# Designing a minibinder against Chitiniphilus acylphosphatase

Target, acylphosphatase from Chitiniphilus: MIARKLRIHGRVQGVGFRYSAWLEAKRLQVAGWVRNRRDGSVELYLLGEADAVAQLEDWAHRGPNAAYVENVEAEDSDIEDCAGFAERPTV

Starting minibinder: MNFEEKKEVALDIIYDIADIVIELKKFKKIVVKLFEELGDEEKKLYYSFKITDPIDGLEKIAAELAKEYKFSKEFLNEFYETVDKY

Predicted structure:
């Protein structure tokens, strides 16, 4: 079990990014959460098996068809108590 | 129209945006509660994201107007504090 936190920059809000991330997390059995940031980025917290987390992180560099990902900042994170994959409020 | 008159119009727009966002957040809570009670997590999240998207878009318009007409950072923070209560 590893935890990763991503900040995704580009044309990534209002394009179905968060819902698509949830679908990918469900498919890959990754827990965590997703939210929009007021700077226009999308923030992801990913918790799961290293290979599954890596696959979701690879997907996040592309996003859904309507998105245009310019940059992904990623770092190791502390493990949070997450049972599934949730939406968090915009901040 | 001069800058100060435009700024007064911008202020009215920002306040109207806050009211709309608050009502959309209240509506989101109703929709989320419905699908939670129905046990449909996929639709709960799908519709939550679909309602949040226009909320975030409206907040962005308010932020852009506040910057263009030189409202303080404190004014914009107060705007966020107001809508974040919901």

The structures and effects described here come from a predictive model, not from experiments, and real binding may differ.

1. Y46N+D84Y is predicted to diminish binding sharply against the starting design, which is the template, meaning the best design so far. N46, on the binder's second helix, still lies against target Y19, as the tyrosine did. On the third helix, D84 forms a salt bridge with target R38, whereas Y84 only grazes target P89. Losing the charge pair and losing the ring at 46 could both be costly.

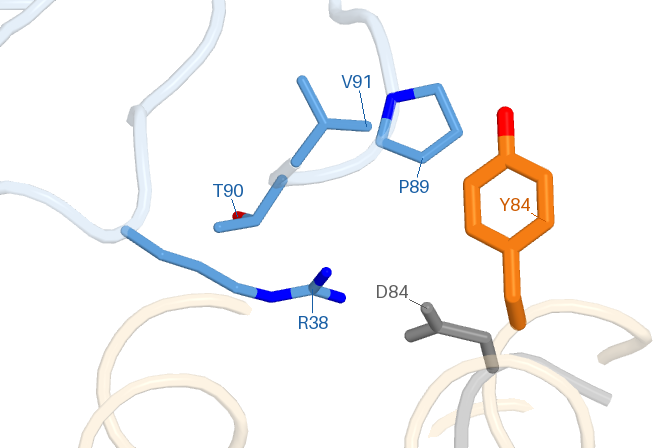
D84Y near target R38, P89, T90 and V91, with the old side chain in gray, the new one in orange and target residues in blue. Each close-up shows one of several predicted models, with close polar atoms joined by dashes; only those that persist from model to model count as bonds in the text.

2. With E42W+Y46L, predicted binding falls steeply. In the template, second-helix E42 hydrogen-bonds to target Y19 and rests on W22, while binder Y46 also leans on Y19. Neither new side chain can reproduce the glutamate's bond, but the model cannot place this design reliably, so its contacts are unknown.

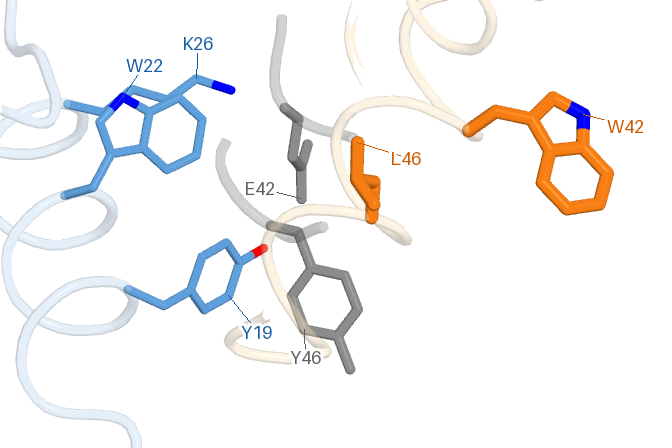
E42W+Y46L overlaid on the template's pose, beside target Y19, W22 and K26.

3. E59D+Y80Q is expected to diminish binding. Second-helix E59 pairs with target R38, and D59 makes no lasting contact. Q80, on the third helix, still touches R38 as the tyrosine did. Aspartate keeps the charge but is one carbon shorter, which suggests that reach matters here, although the loss of the ring at 80 may contribute.

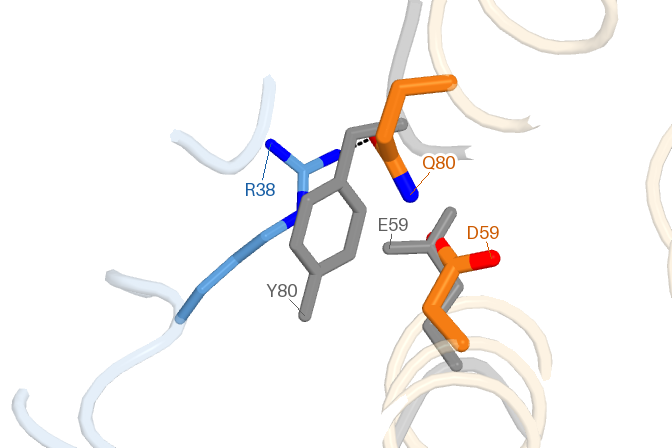
E59D+Y80Q beside target R38.

4. For L45V+F49Y, the prediction is diminished binding. On the second helix, L45 touches target W22, and F49 lies across R18, Y19, V34 and E87. V45 meets both Y19 and W22, but Y49 loses V34, perhaps because its hydroxyl fits poorly near that nonpolar side chain. A new salt bridge from binder D56 to target R18 does not rescue the design.

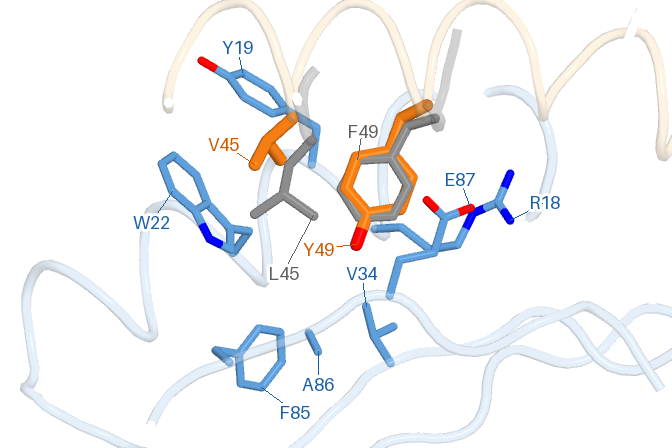
L45V+F49Y among target R18, Y19, W22, V34 and E87.

5. Y46F+D53N greatly diminishes predicted binding. Template D53, on the second helix, sits against target G14 and forms a salt bridge with R18. Asparagine has a similar shape without the charge, and F46 lacks the hydroxyl of the tyrosine that rests on target Y19. No reliable complex emerges, so the lost charge is only a plausible cause.

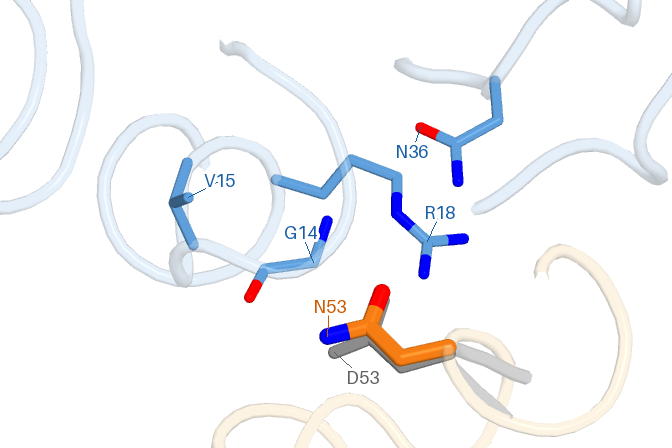
D53N superimposed on the template's pose, near target G14, V15, R18 and N36.

6. A large drop in binding is predicted for Y46F+S48N. In the template, second-helix S48 hydrogen-bonds to target E87 and Y46 contacts target Y19. Both substitutions look mild, yet the model finds no dependable placement, leaving no new contacts to explain the drop.

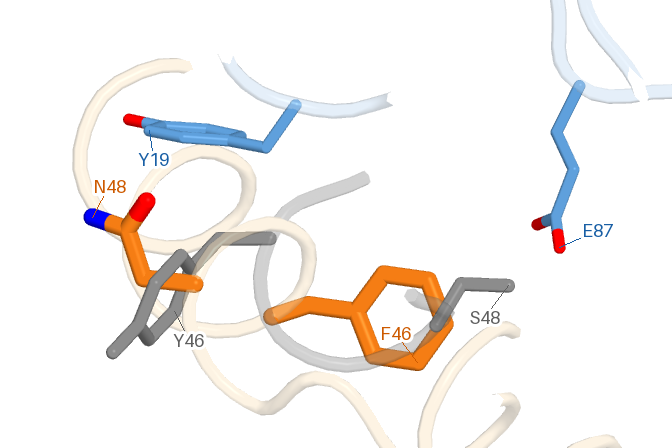
Y46F+S48N laid over the template's pose, with target Y19 and E87.

7. E42W+F49S is predicted to diminish binding. W42 lies on target W22 and L23 but gives up the glutamate's hydrogen bond to Y19. S49 touches Y19 and hydrogen-bonds to target E87, without the phenylalanine's contacts to R18 and V34. Binder L45 extends to target Y19 and A86, but apparently too little of the vacated surface is covered.

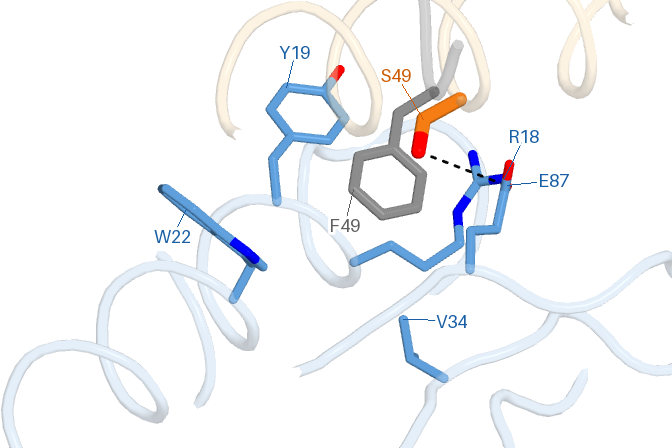
F49S facing target R18, Y19, W22, V34 and E87.

8. L45F+F49A is predicted to boost binding, and this design becomes the template. Where L45 touched just W22, F45 spreads over target R18, Y19, W22, V34, A86 and E87. A49 gives up the old ring's packing and makes a backbone hydrogen bond with R18. In effect, the ring moves one helical turn and takes over the same patch, now including W22. The small alanine probably makes room for it, though neither change is tested alone.

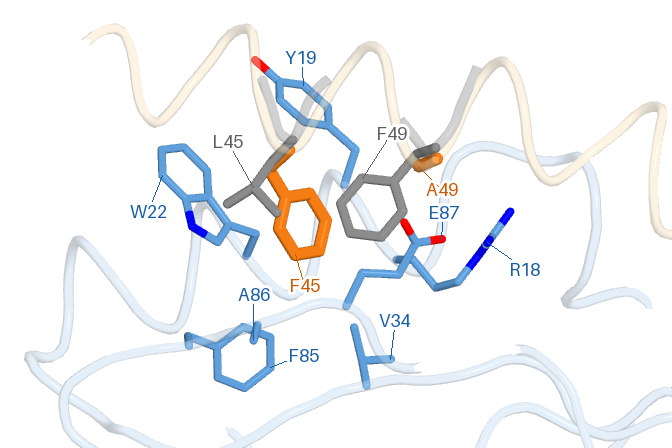
L45F+F49A against target R18, Y19, W22, V34, A86 and E87.

9. V21I+N77E leaves predicted binding about the same. Position 21 is on the binder's first helix and 77 on its third, and neither holds a contact with the target before or after. The template stays.

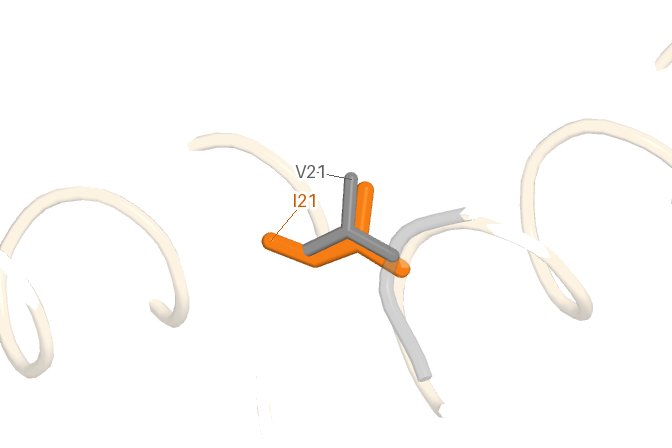
V21I, with no target residue near enough to show.

10. S48N+Y80E is expected to diminish binding severely. N48 keeps the serine's hydrogen bond to target E87, and E80 trades the tyrosine's packing on target R38 for a salt bridge. However, binder T52 loses its own bond to E87. The bulkier asparagine may disturb that arrangement, and R38, already paired with binder E59 and D84, may gain more from a ring than from another acid.

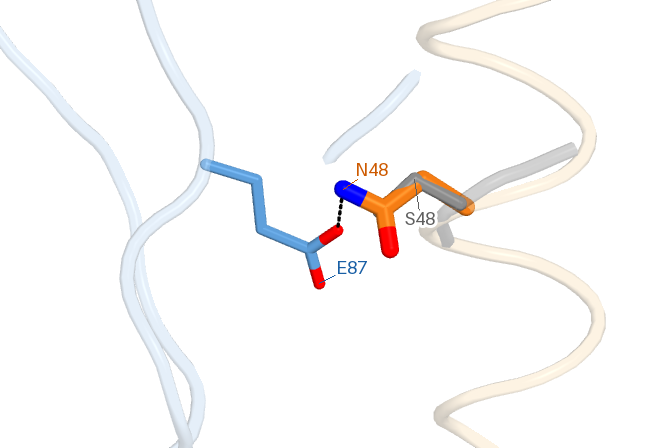
S48N next to target E87.

11. With D12E+P54V, the model predicts a boost in binding, and both changes pass into the template. Neither position 12, on the first helix, nor 54, on the second, has a steady target contact in either design. Elsewhere, binder K60 gains a hydrogen bond to target Q13. Replacing a proline within a helix could let the backbone settle and bring K60 into reach, but that is an inference, and E12 may also help.

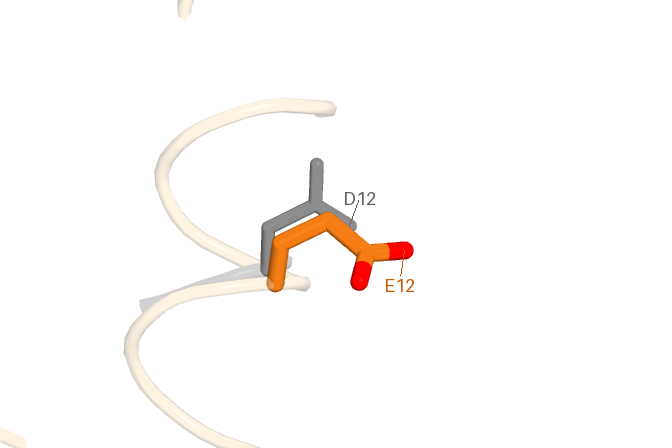
D12E, with no target residue in the vicinity.

12. Essentially no change in binding is predicted for V21I+A66V. These first- and second-helix positions stay out of contact with the target, and their extra bulk seems tolerated. Binder K25 is no longer close to the like charge of target R38, with no evident benefit, so the template is kept.

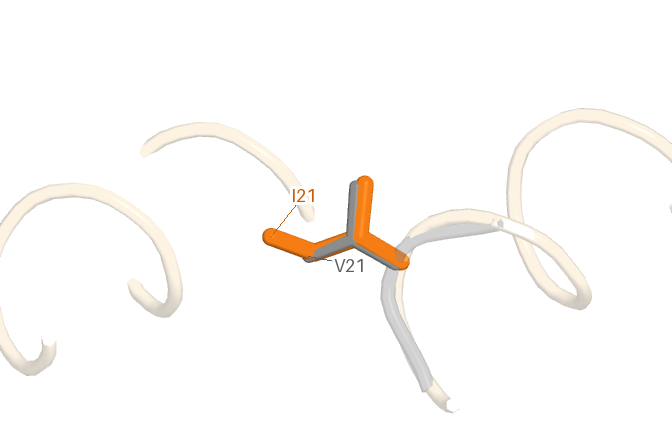
V21I, which has no target residue close by.

13. D16E+G57S makes little difference to predicted binding. Neither first-helix position 16 nor second-helix position 57 engages the target, with the old side chains or the new. Neither change is carried forward.

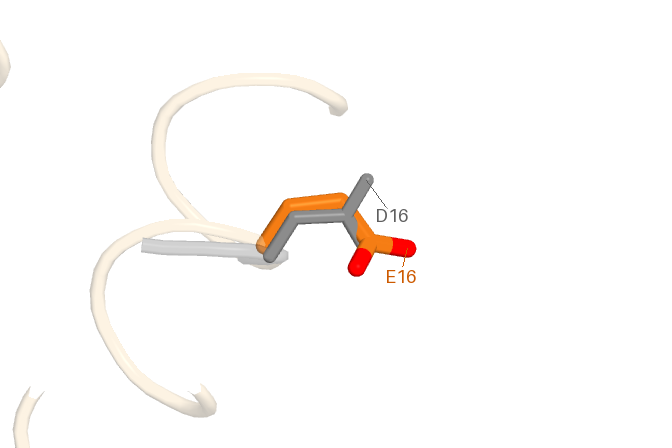
D16E, too far from the target for any of its residues to appear.

14. Y46I+K60L diminishes predicted binding. I46 still meets target Y19, but L60 cannot make the lysine's hydrogen bond to target Q13. The neighboring contacts also shift: binder E42 stops packing on Y19, A49 and T52 trade target R18 for E87, and binder K28 gains a salt bridge to E87. Both the missing Q13 bond and the looser hold on R18 could matter.

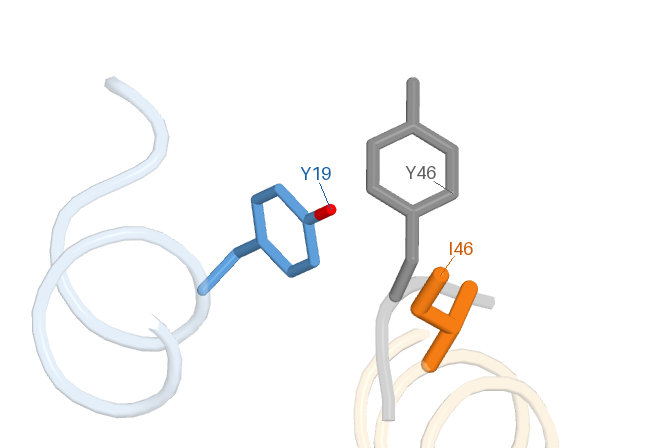
Y46I beside target Y19.

15. Binding is predicted to diminish drastically with D53Y+E59K. The template's D53 and E59 form salt bridges with target R18 and R38, respectively. Tyrosine removes one negative charge and lysine reverses the other, which should suit these arginines poorly. The model gives no trustworthy arrangement in which to check this.

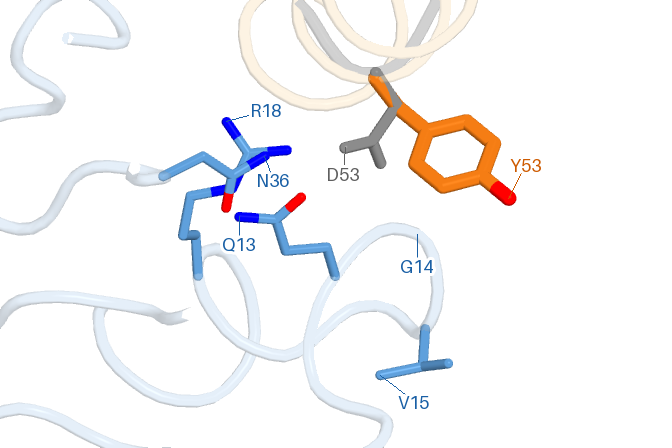
D53Y overlaid on the template's pose, near target Q13, G14, V15, R18 and N36.

16. For E41R+Y46F, diminished binding is expected. Second-helix position 41 only brushes target W22 as either glutamate or arginine, and F46 rests on target Y19 as the tyrosine did. The contacts do not account for the result. Every design with F46 has lost ground, hinting that the hydroxyl matters, but the charge reversal at 41 could also be responsible.

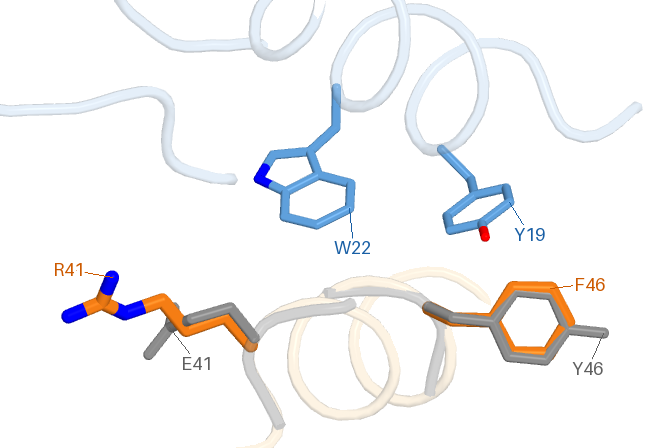
E41R+Y46F alongside target Y19 and W22.

17. Y46H+E59Q is predicted to diminish binding strongly. H46 keeps the contact with target Y19 through a smaller ring, while Q59 turns the salt bridge with target R38 into a hydrogen bond. Together with the aspartate and lysine results, this suggests that position 59 needs both length and negative charge, though the change at 46 may share the cost.

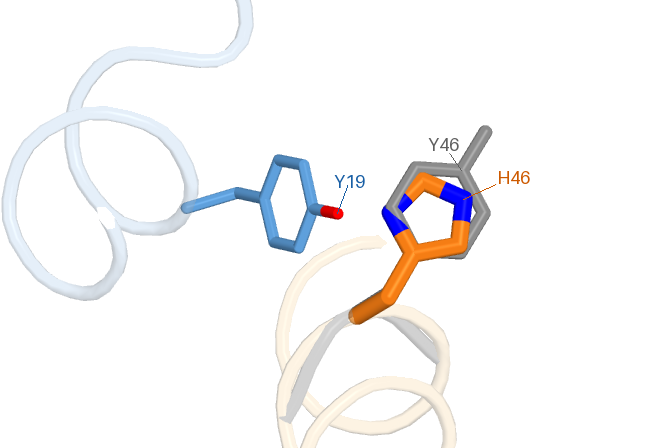
Y46H against target Y19.

The best design overall is design 11, which carries D12E+L45F+F49A+P54V. Its complex is modelled with confidence, and its predicted binding is far better than that of the start.

Final minibinder: MNFEEKKEVALEIIYDIADIVIELKKFKKIVVKLFEELGDEEKKFYYSAKITDVIDGLEKIAAELAKEYKFSKEFLNEFYETVDKY

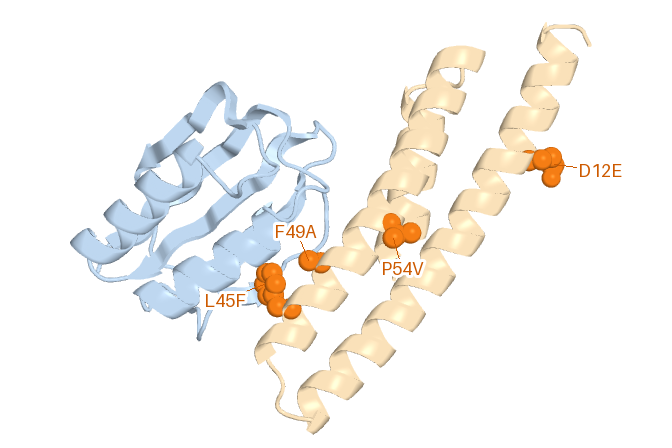
The whole final complex, with the target in pale blue, the binder in pale orange and the side chains that differ from the start as orange spheres.

For this target, the predictions favor an interface carried mainly by the binder's second helix. At its center is a phenylalanine at 45, covering target R18, Y19, W22, A86 and E87, with a small alanine at 49. Binder E42 and Y46 hold target Y19. Every replacement of Y46 fared worse, although always alongside another change.

Around that center, the predictions favor acids of the right length facing the target's arginines: D53 for R18, and E59 and D84 for R38, with Y80 packed alongside. Small hydroxyl side chains, S48 and T52, suit target E87. Binder D56 hydrogen-bonds to target N36 and T90, and K60 to Q13. Valine at 54 with glutamate at 12 is also favored, despite making no steady contact.

The predictions argue against neutralizing, shortening or reversing the acids that face the arginines, enlarging S48, swapping Y80 for a polar chain, or removing the ring at 49 without supplying one at 45. Because all changes came in pairs, these preferences are firmer for the combinations than for any single residue.